# Reading an antibody interface on UmuD, change by change

The target was UmuD from Gammaproteobacteria, a subunit of DNA polymerase V, the enzyme that copies past DNA damage. The antibody Fv was modelled against a site made of short strand segments and their neighbouring loops.

Target sequence: MPVRFYDTGVPCGFPSPAQDYLEQRLSLDDICIRHPESTYLVRAEGQSMQDAGILDGDLLVVECFYRAQHGDIVIATVDGEFTCKRLQLLPRPMLLPANPAFAPIPLGDDIETVIFGVVRHAIHTL

Starting antibody: VH: EVQLVESGGGLVQPGGSLRLSCAASGFTFSDYYMNWVRQAPGKGLEWVGQIENKANSYTTHYAESVKGRFTISRDDSKNSLYLQMNSLKTEDTAVYYCARLYSEDPSDKEYWGQGTTVTVSS VL: DIVMTQTPLSLSVTPGQPASISCKSSQSPRLKNIDFPVNWVLQKPGQSPQRLIYENSKRDSGVPDRFSGSGSGTDFTLKISRVEAEDVGVYYCMQPGLLITFGQGTKLEIK

A model of the two together, with the target as the first chain:
Amino acid sequence: MPVRFYDTGVPCGFPSPAQDYLEQRLSLDDICIRHPESTYLVRAEGQSMQDAGILDGDLLVVECFYRAQHGDIVIATVDGEFTCKRLQLLPRPMLLPANPAFAPIPLGDDIETVIFGVVRHAIHTL
Amino acid sequence: EVQLVESGGGLVQPGGSLRLSCAASGFTFSDYYMNWVRQAPGKGLEWVGQIENKANSYTTHYAESVKGRFTISRDDSKNSLYLQMNSLKTEDTAVYYCARLYSEDPSDKEYWGQGTTVTVSS
Amino acid sequence: DIVMTQTPLSLSVTPGQPASISCKSSQSPRLKNIDFPVNWVLQKPGQSPQRLIYENSKRDSGVPDRFSGSGSGTDFTLKISRVEAEDVGVYYCMQPGLLITFGQGTKLEIK
């Protein structure tokens, strides 16, 4: 559902709509969803990705159309267990937390890893 | 500045053994994974194997074509990489390159030695 | 294991004309739905190989901007916008990471 969009920076204070700008409208679907048939909403749980801006309870927009690449934040299964981590492929394959209290998960020959999708957005309700 | 110099190539009969060395300089050798890559006459590049750095316990990996016959080792105190080749076959005939192919910073340059020639022939 | 397939295997180009080399990777059976980044390596006649492109599209320092890399998923492309005589050699796509794999090579010659 499109809403009015003001493409001008707003200081951390109240917005001041500029009368000199063209009225623009933008839908959240247009921002968050590129391939509706391959996009999923997943609830984040835990603190392992907090330094990447993903907090417990966040709603994640997950895109499954593309294969994951180095540096993507992914939803993956590691031996059947779901997790949200950053994919490192170089120098060696790992799933990395964004929280120093959690350990990286090495991706070796004896571990089956399946990427479910790539996290594109996190929606945090204040 | 960074240099990789291979040595130890030569002529050997099938079933024989040969040990290649690579002398490294100009970088902190113990921080890097090191690789052997070979090229048969008139053919393309073929990865032979890799040895990881000290932080990853010097773990080794090999192409299937050499697994069980070749052994990669390193001596960080001498900045040296080694390839022990046993049970050599004529298809092992190639120029063998010592290479630093990646690091923790992917923008770091790759470096290749000049290669050393191994000929396996009766 | 992962296979890198290059096309064409040989390319003859008139100087000043563009060239395009394709590389297709297979999928790992143990690391599903993951694509490793692709590097491009050039071996000029009588020389050791040298990297041109890393992480699909990033040029190494000193590499002319007529070289560009693109692609994602399983399909990657190296383009040379205007081929020069010094570009002669064999081009390899290469997957770094867990298992290092080279493509077959594409020989570039001047027509």

Residues are numbered sequentially along each chain, without an antibody numbering scheme, and those with no heavy-chain or light-chain label belong to UmuD. All structures and binding outcomes here are predictions, with no experimental measurements behind them.

In the starting model, light-chain CDR-L1 paired its backbone with UmuD's Ala68, Thr113 and Ile115 and covered nonpolar residues such as Leu87, Leu89 and Pro93. The heavy chain met Pro91 and Arg92. Each mutant was built on and compared with the best design so far, called the template.

## 1. Light-chain Gln27→Trp

What light-chain Gln27→Trp produced was weaker predicted binding. The glutamine, in CDR-L1, had only grazed UmuD's Arg67, so lost contacts did not explain the result. A bulky indole may have been hard to accommodate at this edge, but the mutant could not be placed reliably on the target. The template stayed.

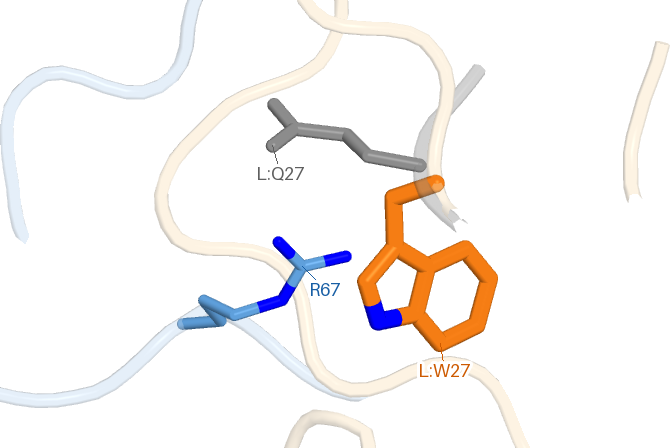
Light-chain Gln27→Trp near UmuD's Arg67, with the mutant laid onto the template's pose, the old side chain gray, the new one orange and the target blue. The close-ups each come from a single predicted structure, whose polar contacts are dashed; the text follows the consensus of the predictions, so the two can differ.

## 2. Light-chain Leu31→Asn, Asn56→Leu and Leu98→Met

With light-chain Leu31→Asn, Asn56→Leu and Leu98→Met, the antibody was predicted to bind far less avidly. Light-chain Leu31 had rested against Pro93 and Leu107, and light-chain Leu98 against Pro93, while light-chain Asn56 had no stable contact. No dependable complex emerged. Putting a polar amide on that nonpolar patch was a plausible cause, although the changes were not separated. None was kept.

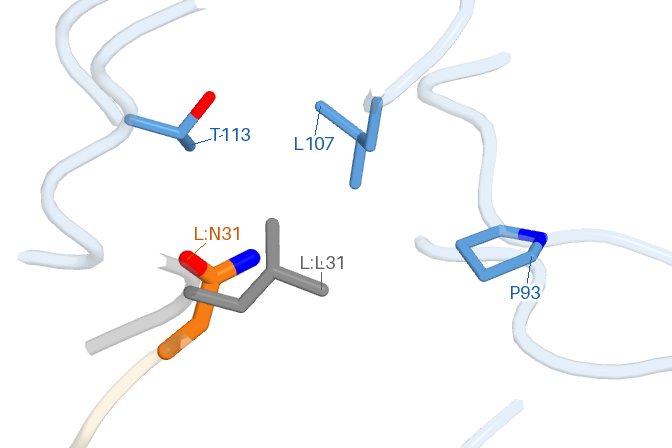
Light-chain Leu31→Asn beside UmuD's Pro93, Leu107 and Thr113.

## 3. Light-chain Asn33→Gln, Asp35→Glu and Phe36→Leu

Computed binding strength for light-chain Asn33→Gln, Asp35→Glu and Phe36→Leu was far lower than for the template, which was retained. In CDR-L1, the asparagine had hydrogen-bonded to the backbone of Ile115, the aspartate had formed a salt bridge with Arg67, and the phenylalanine had covered Leu89 and Pro93. The mutant's placement was uncertain. Even conservative changes alter geometry: longer polar side chains could have overshot their partners, while leucine offered less surface than the ring.

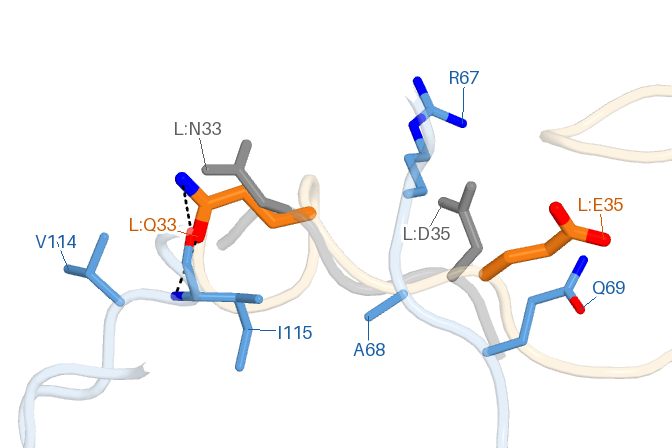
Light-chain Asp35→Glu and Asn33→Gln with UmuD's Arg67, Ala68, Gln69, Val114 and Ile115.

## 4. Light-chain Lys32→Ser

Light-chain Lys32→Ser produced weaker modelled binding and was dropped. The lysine had formed a salt bridge with Glu112, lain against Val114 and paired its backbone with Thr113 and Ile115. Serine could in principle preserve the backbone bonds, so the missing charge and aliphatic reach were the likelier cause, though no trustworthy structure was available to confirm it.

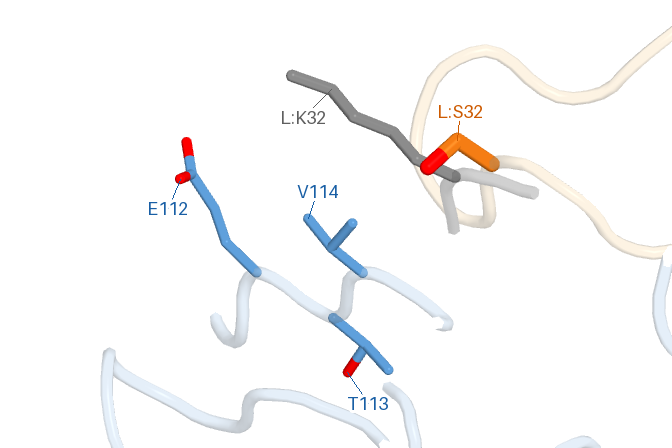
Light-chain Lys32→Ser alongside UmuD's Glu112, Thr113 and Val114.

## 5. Heavy-chain Glu52→Trp; light-chain Phe36→Glu and Pro96→Val

With heavy-chain Glu52→Trp and light-chain Phe36→Glu and Pro96→Val, the antibody was expected to bind much less avidly. The original glutamate had paired with Arg92, the phenylalanine had covered Leu89 and Pro93, and the proline had touched Leu90. The new contacts could not be established. Removing a salt bridge and placing a charge against nonpolar residues could both have hurt. The template was unchanged.

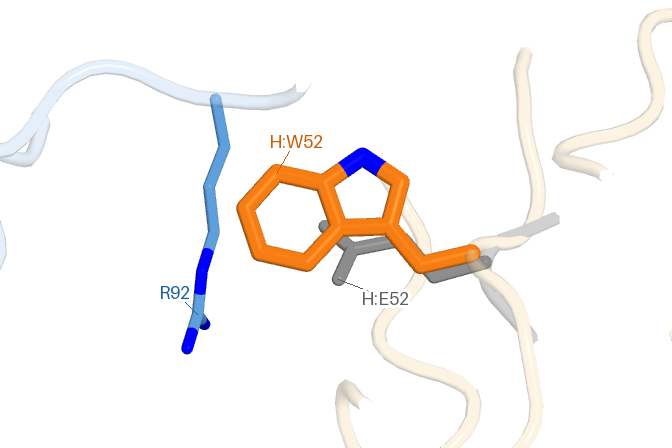
Heavy-chain Glu52→Trp next to UmuD's Arg92.

## 6. Heavy-chain Tyr102→Phe

Predicted binding strength for heavy-chain Tyr102→Phe was higher than for the template. This CDR-H3 tyrosine had leaned on Pro91 and hydrogen-bonded to its backbone. Phenylalanine kept the packing without the bond, and light-chain Leu98 also reached Pro91. A hydroxyl must shed water to enter an interface, and this one's bond perhaps did not repay that cost. The mutant became the template.

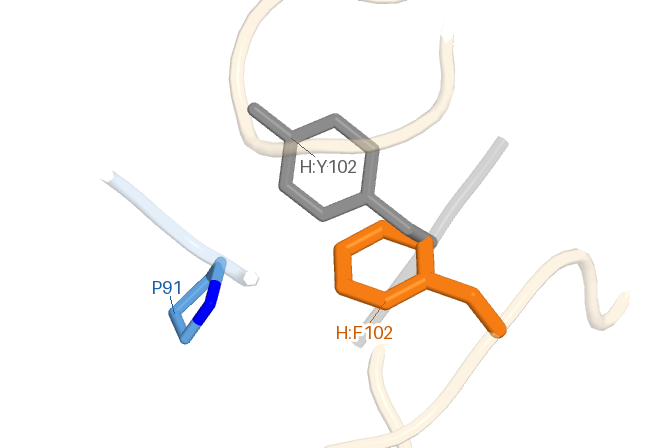
Heavy-chain Tyr102→Phe against UmuD's Pro91.

## 7. Heavy-chain Glu104→Leu; light-chain Arg30→Tyr and Leu31→Lys

What heavy-chain Glu104→Leu with light-chain Arg30→Tyr and Leu31→Lys produced was far weaker predicted binding. The glutamate had only skimmed His70 and Pro91, whereas the arginine had bonded to the backbones of Asp109 and Thr113, and light-chain Leu31 had contacted Pro93. No convincing arrangement was found. A lysine charge beside nonpolar Pro93 was one possible culprit, and all three changes were discarded.

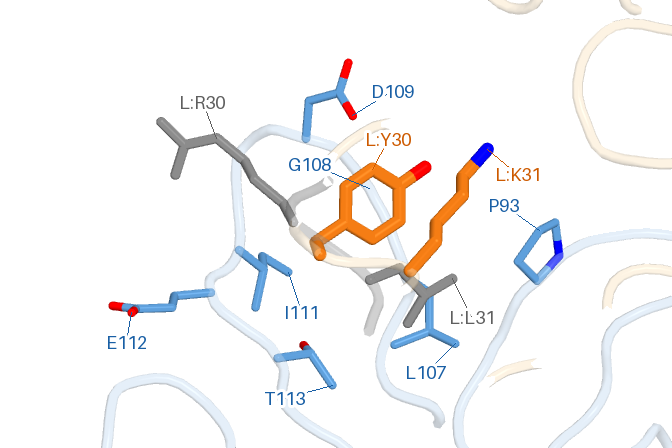
Light-chain Arg30→Tyr and Leu31→Lys near UmuD's Pro93, Leu107, Asp109 and Thr113.

## 8. Heavy-chain Pro106→Phe; light-chain Ile34→His

With heavy-chain Pro106→Phe and light-chain Ile34→His, the antibody was computed to bind far less avidly. The proline had sat against His70 and Leu90, and the isoleucine among Leu87, Leu89 and Ile115. The mutant's binding mode remained unresolved. Polar histidine may have suited that hydrophobic cluster poorly, and losing proline may have loosened CDR-H3. Neither change was kept.

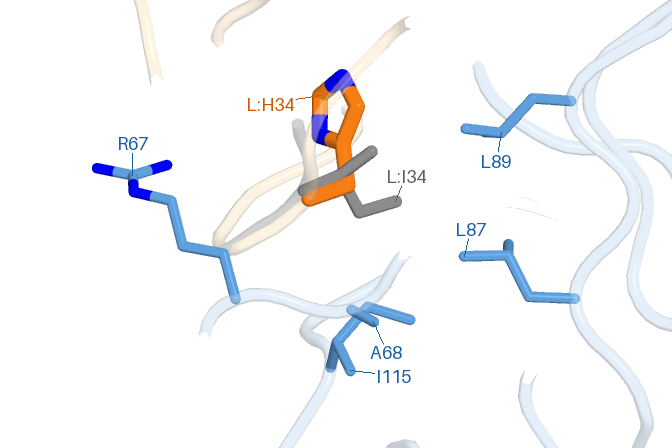
Light-chain Ile34→His among UmuD's Arg67, Ala68, Leu87, Leu89 and Ile115.

## 9. Light-chain Ile34→Trp

Modelled binding strength for light-chain Ile34→Trp was far lower than for the template, which stayed. Here the position was tested alone, although again without a reliable complex. Tryptophan is largely nonpolar, so hydrophobicity was apparently not enough. The space between Leu87, Leu89 and Ile115 probably suited isoleucine's compact, branched shape better than a broad ring.

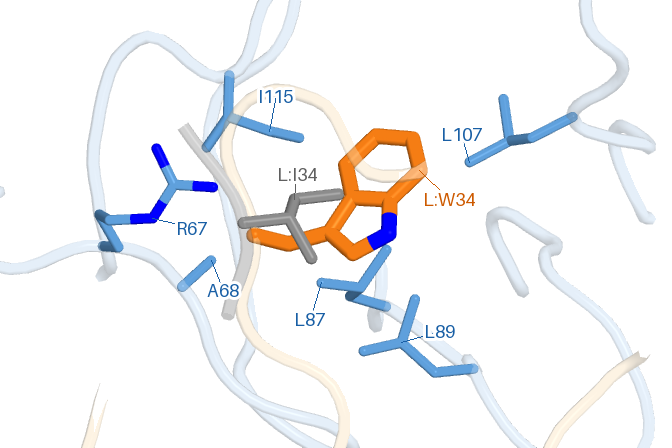
Light-chain Ile34→Trp with UmuD's Arg67, Leu87, Leu89, Leu107 and Ile115.

## 10. Light-chain Gly97→Leu

Light-chain Gly97→Leu produced weaker computed binding. The CDR-L3 glycine had scarcely reached Leu90 and Pro91, whereas leucine settled against Leu89 and Leu90, and light-chain Asp35 gained a hydrogen bond to Gln69. However, light-chain Ile34 lost Leu87 and Ile115, and light-chain Pro37 lost Leu89. The added bulk seemingly bought local contact by displacing CDR-L1, and glycine was retained.

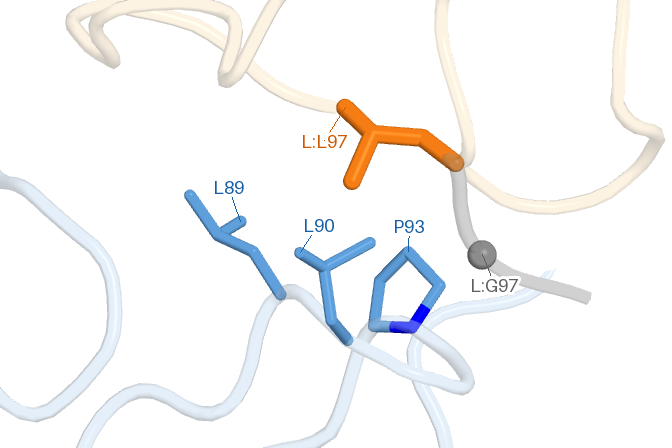
Light-chain Gly97→Leu near UmuD's Leu89, Leu90 and Pro93, with the template laid onto the mutant's pose.

## 11. Light-chain Ser28→Arg and Leu99→Asp

With light-chain Ser28→Arg and Leu99→Asp, the antibody was predicted to bind more avidly. The serine had hardly touched Asp109, while the longer, positive arginine formed a salt bridge with it. Light-chain position 99 had no stable contact before or after. Heavy-chain Tyr33, Gln50 and Glu52 gained contacts with Arg92, although CDR-L1 lost backbone bonds to Arg67 and Ala68 and packing against Leu87. Either change could have been responsible, and both entered the template.

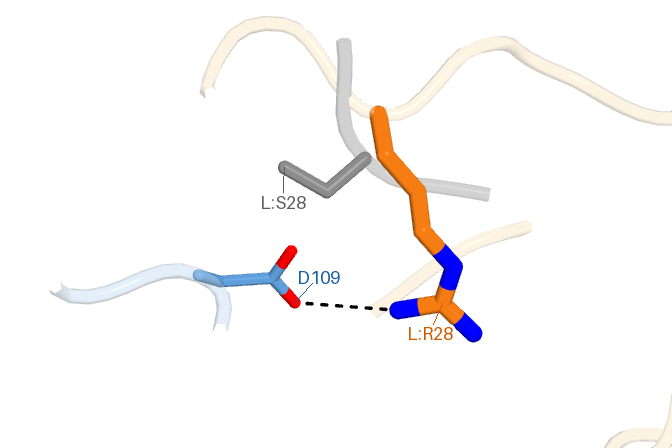
Light-chain Ser28→Arg beside UmuD's Asp109.

## 12. Heavy-chain Asn56→Gln; light-chain Leu31→Ile

Expected binding strength for heavy-chain Asn56→Gln with light-chain Leu31→Ile was lower than for the template. Glutamine rested on Met94, which asparagine had only brushed, and isoleucine met Pro93 and Leu107 where the template's leucine met Gly108. But the antibody shifted, breaking the salt bridge to Asp109 and bringing light-chain Arg28 and Arg30 near UmuD's Arg67. Repulsion between like charges may have helped outweigh the new packing. Both changes were dropped.

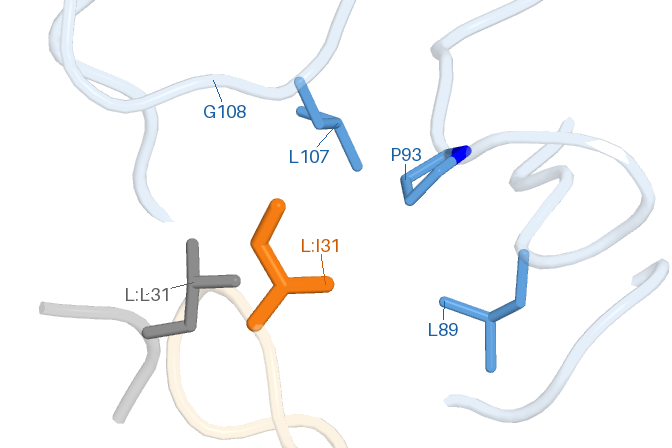
Light-chain Leu31→Ile near UmuD's Leu89, Pro93, Leu107 and Gly108, with the template laid onto the mutant's pose.

## 13. Heavy-chain Gln50→Trp and Pro106→His; light-chain Leu98→Lys

What heavy-chain Gln50→Trp and Pro106→His with light-chain Leu98→Lys produced was much weaker modelled binding. Histidine added a hydrogen bond to His70, and lysine a salt bridge to Asp109. Tryptophan, however, lay against Pro91 instead of bonding to Arg92 as glutamine had, and heavy-chain Tyr33 and His61 also lost Arg92. Releasing that arginine plausibly cost more than the new polar contacts returned. The template stood.

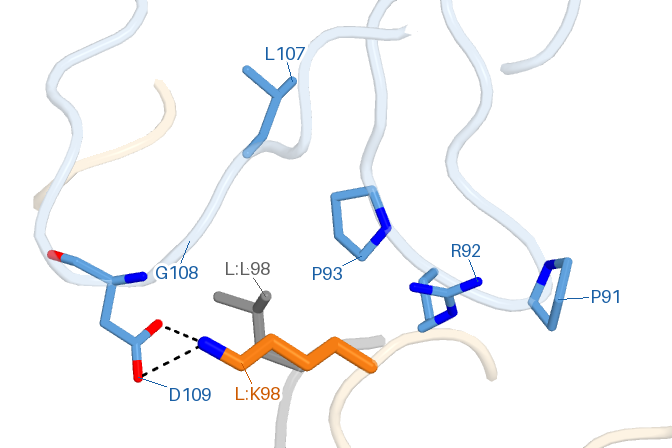
Light-chain Leu98→Lys with UmuD's Arg92, Pro93, Gly108 and Asp109.

## 14. Heavy-chain Tyr33→Trp; light-chain Arg30→Lys and Gly97→Trp

With heavy-chain Tyr33→Trp and light-chain Arg30→Lys and Gly97→Trp, the antibody was expected to bind far less avidly. The heavy-chain tryptophan still covered Pro91 and Arg92, and the light-chain one engaged Leu89 and Pro93. Lysine formed a salt bridge with Asp109 but lacked arginine's backbone pairing with Thr113. Heavy-chain packing against Arg92 and Leu90 also diminished, and light-chain Arg28 approached Arg67. Bulk in place of the glycine may again have unsettled the interface. Nothing was carried forward.

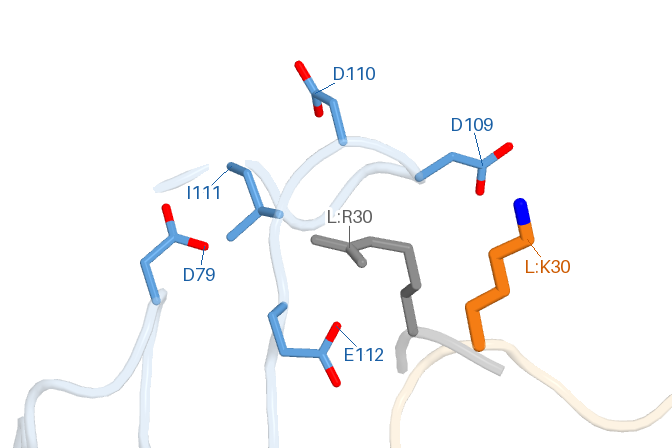
Light-chain Arg30→Lys near UmuD's Asp79, Asp109, Asp110, Ile111 and Glu112.

## 15. Light-chain Leu31→Tyr, Lys32→Arg and Ile34→Leu

Predicted binding strength for light-chain Leu31→Tyr, Lys32→Arg and Ile34→Leu was far lower than for the template, which was kept. Tyrosine reached Pro93 and Leu107, and the new leucine met Ala68 and Leu89 instead of Ile115. Arginine bonded only to the backbone of Ile111, giving up lysine's salt bridge with Glu112 and its pairing with Thr113 and Ile115. The loop appeared to have slipped out of register despite keeping its charge.

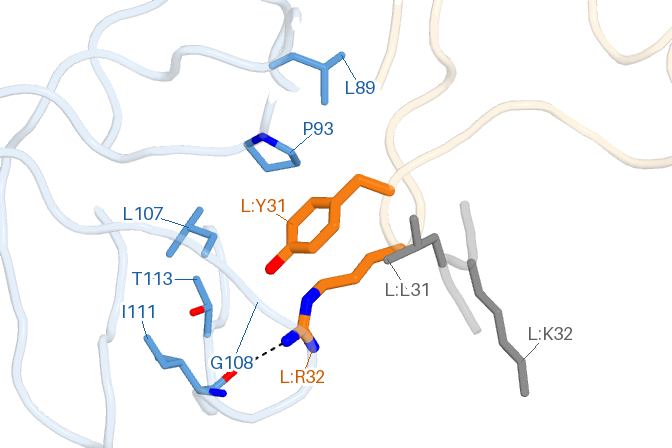
Light-chain Lys32→Arg and Leu31→Tyr near UmuD's Pro93, Leu107, Ile111 and Thr113, with the template laid onto the mutant's pose.

## 16. Heavy-chain Lys109→Met; light-chain Arg28→Ser and Arg30→His

Heavy-chain Lys109→Met with light-chain Arg28→Ser and Arg30→His produced tighter predicted binding, and all three were kept. Restoring serine removed the salt bridge to UmuD's Asp109, while histidine still touched that residue and kept the backbone bond to Thr113. The heavy-chain position had no stable contact in either form. Light-chain Leu31 returned to Pro93 and Leu107, and light-chain Asn33 regained its bond to Ala68, although light-chain Phe36 lost Pro93. A less positive CDR-L1 may have seated better, but no change was tested alone.

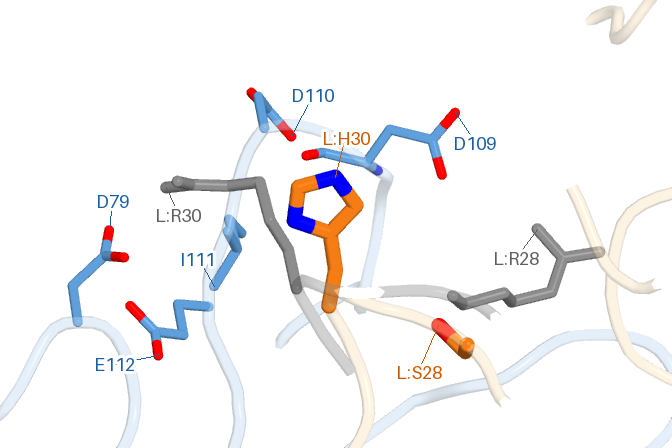
Light-chain Arg30→His and Arg28→Ser near UmuD's Asp79, Asp109, Asp110, Ile111 and Glu112.

## The resulting design and what UmuD wants

Mutant 16 was the best overall, with predicted binding far better than the start. It carried heavy-chain Tyr102→Phe and Lys109→Met and light-chain Arg30→His and Leu99→Asp. In its interface, modelled with moderate confidence, light-chain Asp99 formed a salt bridge with Arg92.

Final antibody: VH: EVQLVESGGGLVQPGGSLRLSCAASGFTFSDYYMNWVRQAPGKGLEWVGQIENKANSYTTHYAESVKGRFTISRDDSKNSLYLQMNSLKTEDTAVYYCARLFSEDPSDMEYWGQGTTVTVSS VL: DIVMTQTPLSLSVTPGQPASISCKSSQSPHLKNIDFPVNWVLQKPGQSPQRLIYENSKRDSGVPDRFSGSGSGTDFTLKISRVEAEDVGVYYCMQPGLDITFGQGTKLEIK

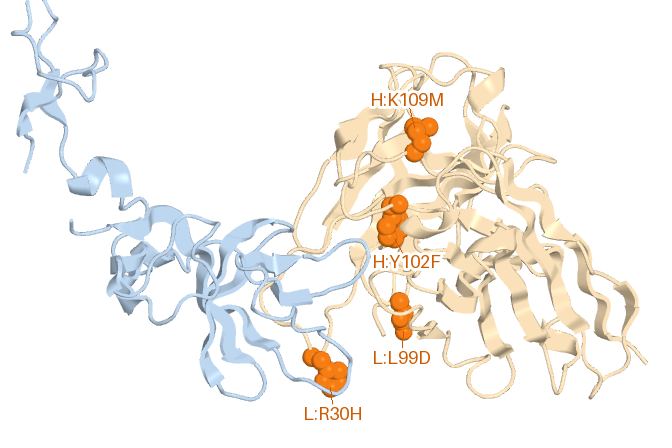
The whole final complex, with UmuD pale blue, the antibody pale orange and side chains that differ from the start as orange spheres.

The predictions favored a CDR-L1 whose backbone paired with Ala68, Thr113 and Ile115. Single changes supported a compact, branched hydrophobe at light-chain Ile34, a long positive side chain at light-chain Lys32 facing Glu112, and an aromatic ring without a hydroxyl at heavy-chain Phe102. Combined changes, which gave less direct evidence, supported nonpolar light-chain Leu31 and Phe36 and short, polar light-chain Asn33 and Asp35. They also favored surrounding Arg92 with aromatic, polar and acidic partners: heavy-chain Tyr33, Gln50, Glu52 and His61, and light-chain Asp99.

The predictions disfavored large rings at light-chain positions 27 and 34, bulk at light-chain Gly97 and, more tentatively, polar groups on the hydrophobic patch or positive charge near Arg67. Added contacts generally did not pay when they came with a poorer fit of CDR-L1 or a looser hold on Arg92.